# A nanobody against NADH-quinone oxidoreductase subunit C

This site on bacterial NADH-quinone oxidoreductase subunit C mixes exposed strand backbone, hydrophobic side chains and charges of both signs. A binder has to cover the greasy surface while compensating the polar groups it strips of water. The structures and outcomes here are all model predictions, and experiments could show something different.

Target sequence: MSLELNDTLQTLVDGLTENFSDKLIEVYQSSGDTFVRVEADSILEISKYLKKKQHFVFLCDVFGNDRYTSDERFEVVYNLMNLRTQTRVFIKVRVEEENPTLESVSSVWKAAGWNEREVYDMFGVRFENHPDLRRIFMPEDFEYFPMRKEFPLLGIPGSIELPNTTPDTE

Starting nanobody: EVQLVESGGGLVQAGGSLRLSCVASGIDYMLLYMAWYRQPPGNERDWVATIRVKRTYYADSVKGRFTVSRDNAKNTLYLQMNSLEPEDTATYYCWDKGFDIWGQGTLVTVSS

Folding the sequences together gives this model.
């Protein structure tokens, strides 16, 4: 009862609970947005379901997050919209640092192609079956991923230099 | 700032029953993937039971005696413990997979 779901979101959550119970990890709300985390190996299957059966036909964004943890270090977030009801949902998955790999959802939403390349370029998450997975902002032979937390501290050309050797309060 | 708070522990005779509660607060969410663990005095934390969406799983040592359940309207996870044995004496903790957080624990003492 703690969730405040409109009809579209209630239908979505009910459908995921019924059809993907073994893949669903958490559902929560924060600042008026609804977040659903699922198993990484289910992202393509759930994406097809979201578009075909739940009518989330618009992919607003795909972005990465470096959690900087020993397990499930990288998180990828899919910002989706049901245009009919103007309802937004965020789908989240996590992957391990050692083999940070997901199935591409570019076969479901064409817009994912560019966004997945950005995540790859910045974090090193690979997207299986992506039609053209290559770097966008960094040179092709650049060995590092700039949005990883350790990157500014490596002193590598192109890294973000720290503004001061004495850290401010955190 | 999601927090888990266990309660319902106490002293009970062998053969008795207790129901533990774990109340979640701090954010609006569904209790989907949660577990109970216990730490006997002087020992490591042991897994007891898990609830994942529609399924429940139990350690062999508690199977048939303990039941995990939840009430999402109250943001509460439960552990019904029946036929308690002195070996069930421990501090009981709840854990949420989604936020990877633990409660502070509630002590259960089973007297012979």
């Amino acid at each position: 009862m703690s969730l405040e779901l409109n009809d579209t979101l209630q239908t979505l959550v009910d459908g995921l609970t019924e059809n993907f119970s073994d893949k669903l990890i958490e559902v929560y709300q924060s600042s008026g947005d609804t977040f659903v985390r699922v198993e990484a190996d289910s992202i393509l299957e759930i994406s097809k379901y979201l578009k075909k059966k739940q009518h989330f036909v618009f992919l607003c964004d795909v972005f990465g997050n470096d959690r900087y943890t020993s397990d499930e270090r990288f998180e990828v977030v899919y910002n989706l919209m049901n245009l009919r009801t103007q309802t937004r949902v965020f789908i989240k998955v996590r992957v391990e640092e050692e083999n940070p790999t997901l199935e591409s959802v570019s076969s479901v939403w064409k817009a994912a192609g560019w966004n997945e390349r950005e995540v790859y370029d910045m974090f090193g998450v690979r997207f299986e079956n992506h039609p053209d997975l290559r770097r966008i902002f960094m040179p092709e032979d650049f060995e590092y991923f700039p949005m990883r937390k350790e990157f500014p501290l490596l002193g590598i050309p192109g890294s973000i230099e720290l503004p001061n050797t004495t850290p401010d309060t955190e | 700032e999601v927090q888990l708070v266990e309660s319902g522990g106490g002293l009970v005779q062998a053969g008795g029953s207790l129901r533990l509660s774990c109340v979640a607060s701090g954010i609006d969410y569904m209790l989907l993937y949660m577990a109970w663990y216990r730490q006997p005095p002087g020992n490591e934390r042991d897994w007891v039971a898990t609830i994942r969406v529609k399924r429940t799983y139990y350690a062999d040592s508690v199977k048939g005696r303990f039941t995990v359940s939840r009430d999402n309207a109250k943001n509460t996870l439960y552990l019904q413990m029946n036929s308690l044995e002195p070996e069930d004496t421990a501090t009981y903790y709840c854990w949420d997979k989604g936020f990877d957080i633990w409660g502070q624990g509630t002590l259960v003492t089973v007297s012979s």

Numbering is sequential along each chain, with no antibody scheme.

## The strand and the charges beside it

At the start, binder D28 and M30 in CDR1 pair backbone to backbone with target Q29 and V27. The first step swaps Y to S at position 29 and D to E at position 100, which is predicted to make the nanobody a more potent binder.

Binder S29 keeps the tyrosine's contact with target Y28 and adds a hydrogen bond to the target V27 backbone. In CDR3, where binder D100 had no lasting partner, E100 forms salt bridges with target R67 and R94 and hydrogen-bonds to target T165, though it lies near the target's like-charged E72. Binder K97 also gains a salt bridge to that glutamate. The longer acid plausibly helps through its reach, but the swaps cannot be credited separately. Both carry forward into the parent, the best design so far.

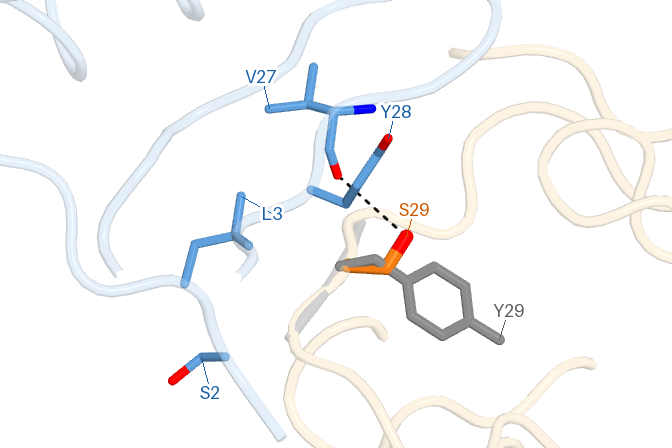
Y to S at position 29, with the old side chain gray, the new one orange, and target S2, L3, V27 and Y28 blue. These views use one predicted model apiece and draw its polar contacts as dashes; only those that persist from model to model count as bonds in the text.

## The CDR2 contact and the flanks of the strand

Swapping V to Q at position 53 appears to impair predicted binding severely. In the parent, this CDR2 valine rests against target S21; with glutamine, the nanobody cannot be placed reliably. A longer, polar side chain may fit poorly here.

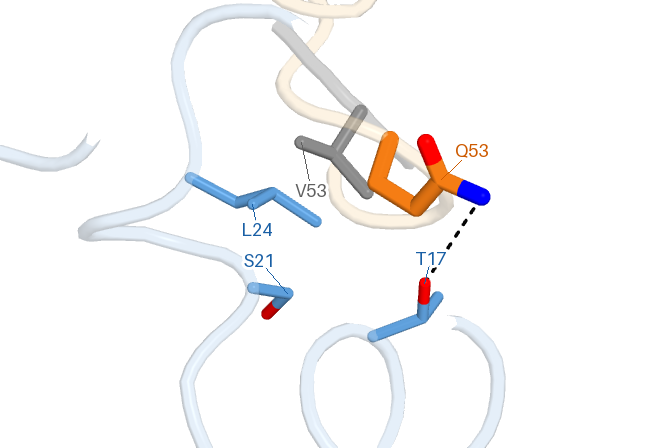
V to Q at position 53, with target T17, S21 and L24.

Compared with the parent, the binder carrying V to L at position 53 shows a large loss of predicted affinity. Again no dependable complex emerges. Leucine is hydrophobic, so polarity alone cannot explain both results, and the space beside target S21 probably suits valine's compact shape. Valine stays.

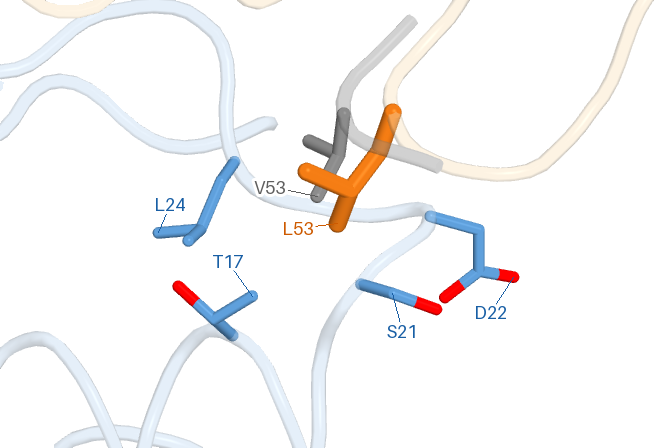
V to L at position 53, with target T17, S21, D22 and L24.

Swapping D to T at position 28 and G to T at position 98 is expected to render the binder far less potent. In the parent, binder D28 touches target M1 and pairs with target Q29, while binder G98 in CDR3 makes a backbone hydrogen bond to target R37. The variant's binding mode is uncertain, and either threonine could be responsible. Neither is kept.

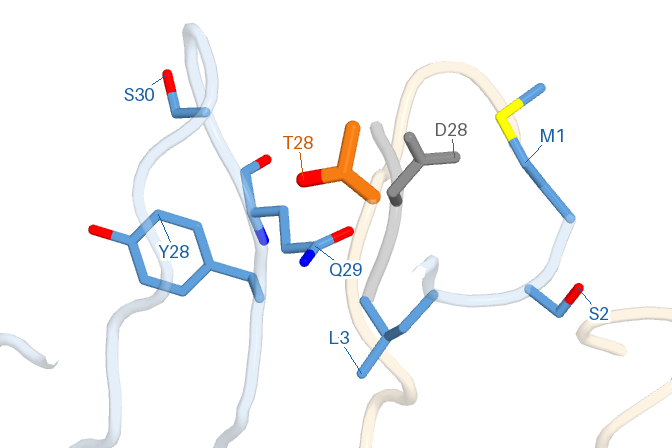
D to T at position 28, overlaid on the parent's pose near target M1, S2 and Q29.

The next step, Y to N at position 57 with G to K at position 98, appears to weaken modelled binding greatly. Binder Y57 has no persistent target contact, whereas lysine at 98 would bring bulk and positive charge toward target R37. That casts suspicion on the lysine, though there is no trustworthy structure to check. The parent stands.

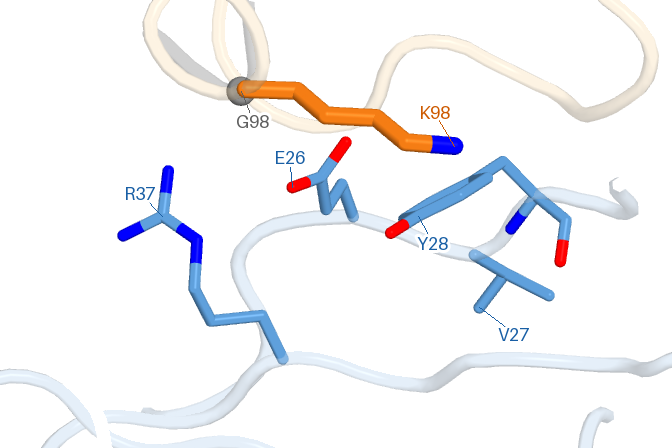
G to K at position 98, overlaid on the parent's pose near target E26, V27, Y28 and R37.

With V to M at position 53 and G to L at position 98, the binder shows a steep drop in computed affinity. Both swaps enlarge small residues, one beside target S21 and one beside target R37, and no convincing placement remains. Crowding at either could account for this, and both are dropped.

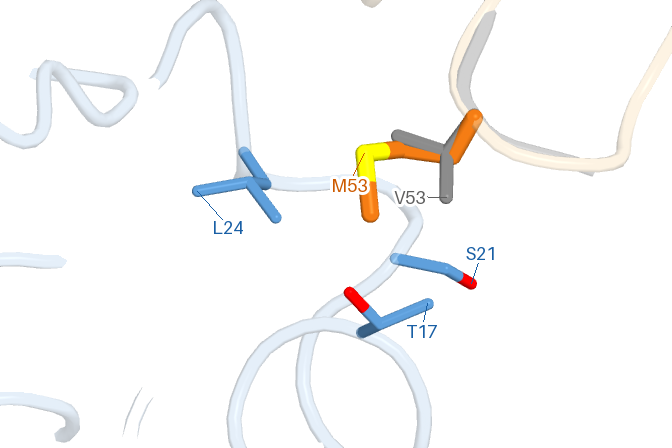
V to M at position 53, overlaid on the parent's pose near target T17, S21 and L24.

Swapping R to G at position 52 is predicted to leave the binder much less potent. Binder R52 hydrogen-bonds to the backbone of target D22 and L24 and forms a salt bridge with target E39. Glycine has no side chain to offer and may also loosen CDR2, which could explain why the variant finds no well-defined position. Arginine is retained.

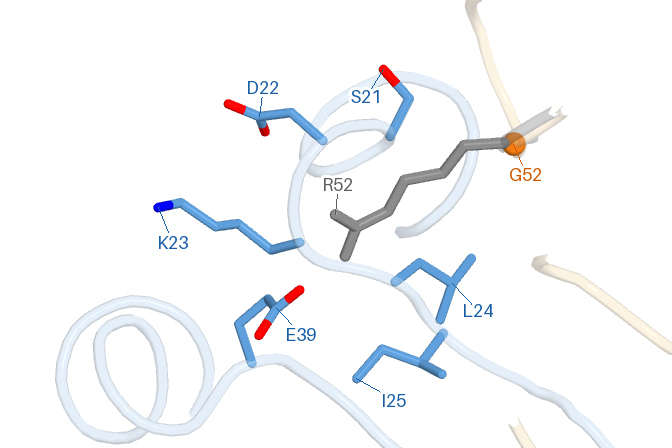
R to G at position 52, overlaid on the parent's pose near target D22, L24 and E39.

## Along the strand and its hydrophobic patch

Together, D to N at position 28 and F to K at position 99 appear to improve predicted binding greatly. Binder N28 keeps the backbone pairing with target Q29 and adds another hydrogen bond to that backbone. Binder F99 lay against target Y28; K99 instead forms a salt bridge with target E26. A neutral hydrogen-bond donor and a complementary charge both make chemical sense, though their shares are unknown. This variant becomes the parent.

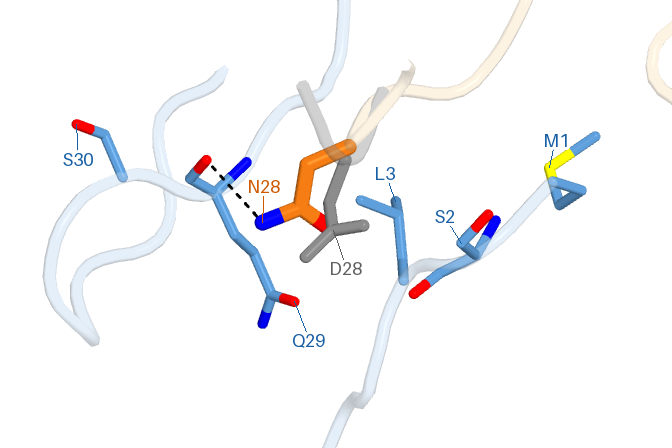
D to N at position 28, with target M1, S2, Q29 and S30.

Against this parent, the binder with N to Y at position 28 and M to F at position 30 shows a large loss of modelled affinity. Both backbone pairings survive. Binder Y28 touches target M1 and S2 but lacks asparagine's extra hydrogen bond, and binder F30 adds target L5 to methionine's contacts with target L3, V13 and V27. The rings may be too bulky, but the contacts do not explain so large a loss. Neither swap is kept.

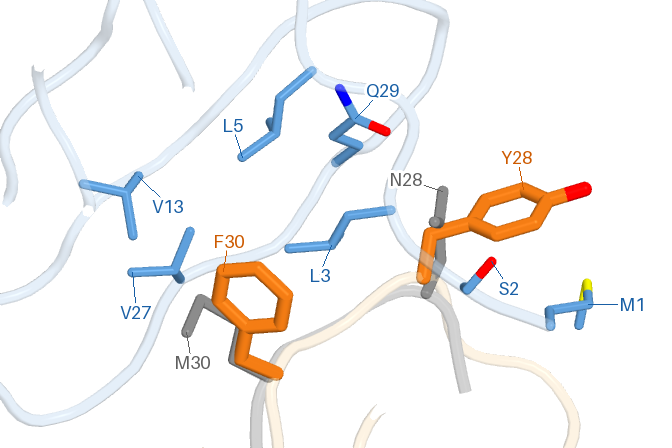
N to Y at position 28 and M to F at position 30, with target L3, L5, V13, V27 and Q29.

Swapping K to S at position 54 and G to N at position 98 is expected to make binding far weaker. Binder position 54 only grazes the target either way. Binder N98 hydrogen-bonds to the target I25 backbone in place of glycine's bond to target R37, while binder L32 and Y33 lose their packing against target I25. A side chain at 98 may displace its neighbours, although no step changes this glycine alone. The parent is unchanged.

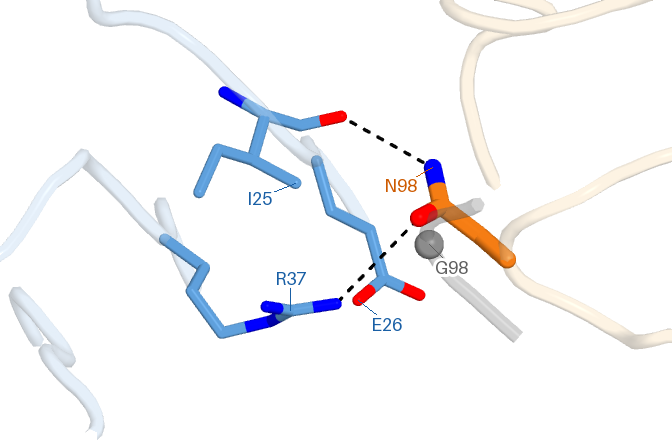
G to N at position 98, with target I25, E26 and R37.

## The target loop facing CDR2

Combining M to L at position 30 with R to H at position 52 appears to have little effect on computed binding. Binder L30 keeps target L3 and V27 but loses target V13. Binder H52 gives up the salt bridge to target E39, yet hydrogen-bonds to the backbone of target S21 and L24. Set beside the glycine result, this suggests that gripping the loop backbone matters more than the charge pair. The parent keeps M30 and R52.

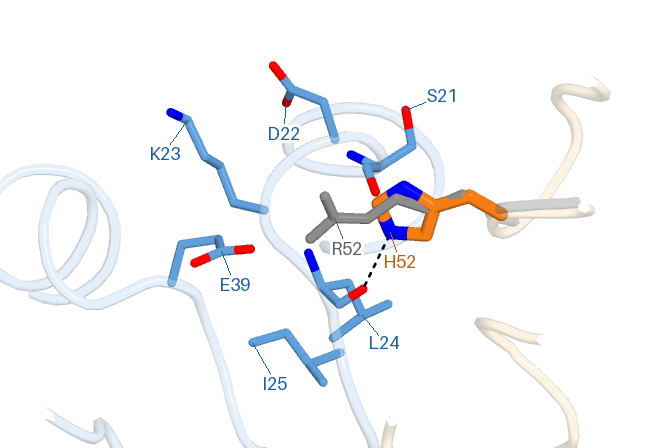
R to H at position 52, with target S21, D22, L24 and E39.

Relative to the parent, the binder carrying R to S at position 55 shows a large gain in predicted affinity. The arginine had no stable partner, whereas serine hydrogen-bonds to target D22 through both side chain and backbone. Binder V53 and K54 add backbone bonds to the same aspartate. The smaller residue probably lets CDR2 settle around it, outweighing losses that include the bond from binder G98 to target R37. This is the new parent.

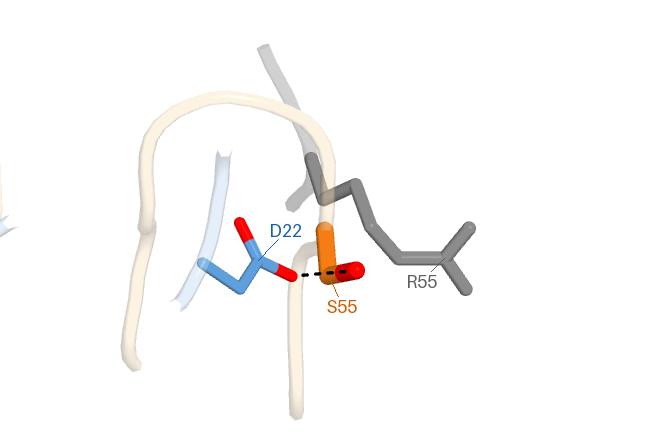
R to S at position 55, with target D22.

## Side chains on either face of the strand

On its own, M to L at position 30 is predicted to leave the binder about equally potent. Leucine again loses target V13 while preserving contact with target L3 and the backbone pairing with target V27. The patch seems to accept either aliphatic side chain, and methionine stays.

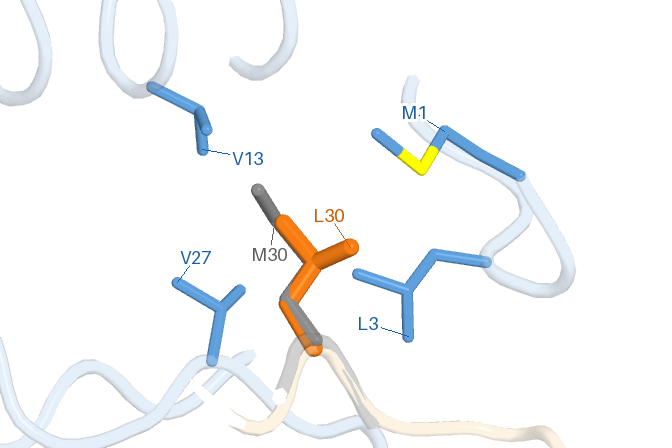
M to L at position 30, with target M1, L3, V13 and V27.

Swapping S to A at position 29 and K to S at position 99 appears to leave modelled binding essentially unchanged. Alanine sits against target Y28 as serine does, so the hydroxyl looks dispensable. Binder S99 loses the salt bridge to target E26, but binder K97 exchanges a like-charge approach to target R37 for a backbone hydrogen bond, which may compensate. Neither swap is adopted.

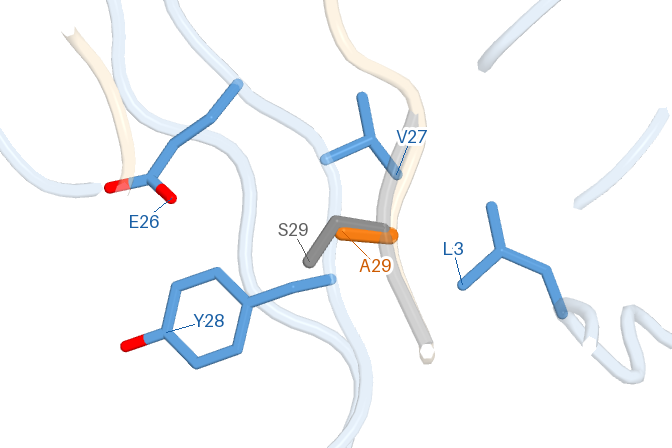
S to A at position 29, with target L3, E26, V27 and Y28.

Compared with the parent, the binder with K to N at position 99 shows a loss of predicted affinity. Asparagine only brushes target E26, and binder K97 adjusts as before. The missing salt bridge is unlikely to be the whole reason, since the serine variant lacked it too. Here binder S55 also loses its backbone bond to target D22, which may contribute. Lysine stays.

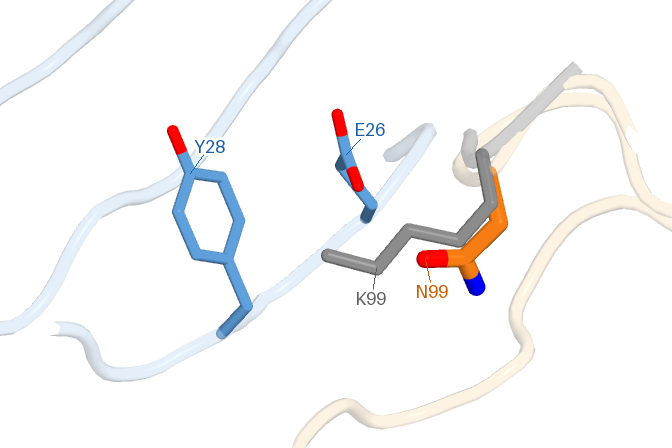
K to N at position 99, with target E26 and Y28.

## The whole interface

The best design overall is the parent that acquired S55, which also carries N28, S29, K99 and E100. It is predicted to bind far better than the start, and its interface is modelled with confidence.

Final sequence: EVQLVESGGGLVQAGGSLRLSCVASGINSMLLYMAWYRQPPGNERDWVATIRVKSTYYADSVKGRFTVSRDNAKNTLYLQMNSLEPEDTATYYCWDKGKEIWGQGTLVTVSS

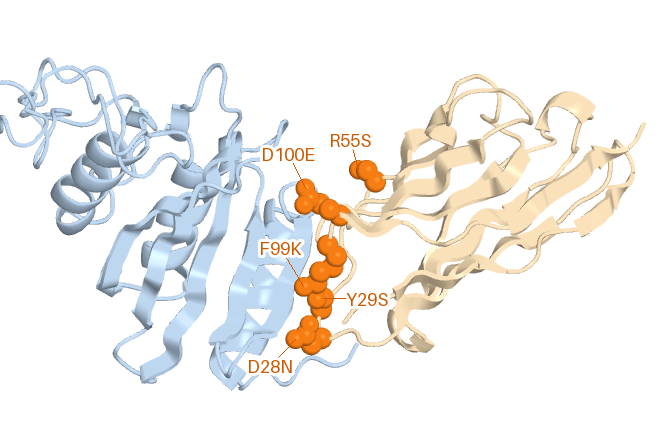
The final complex, with the target pale blue, the binder pale orange and side chains that differ from the start as orange spheres.

The predictions favor a binder that pairs with the target strand through positions 28 and 30, with asparagine at 28, serine or alanine at 29, and methionine or leucine at 30. Binder L32 and Y33 cover target I25. In CDR2, they favor a residue at 52 that can hydrogen-bond to the target loop's backbone, compact valine at 53, and serine at 55 to engage target D22. In CDR3, they favor glycine at 98 and complementary charges: binder K97 facing target E72, binder K99 facing target E26, and binder E100 facing target R67 and R94.

They argue against glycine at 52, longer side chains at 53 and asparagine at 99. On the evidence of paired swaps only, they also disfavor side chains at 98 and aromatic rings at 28 and 30 together.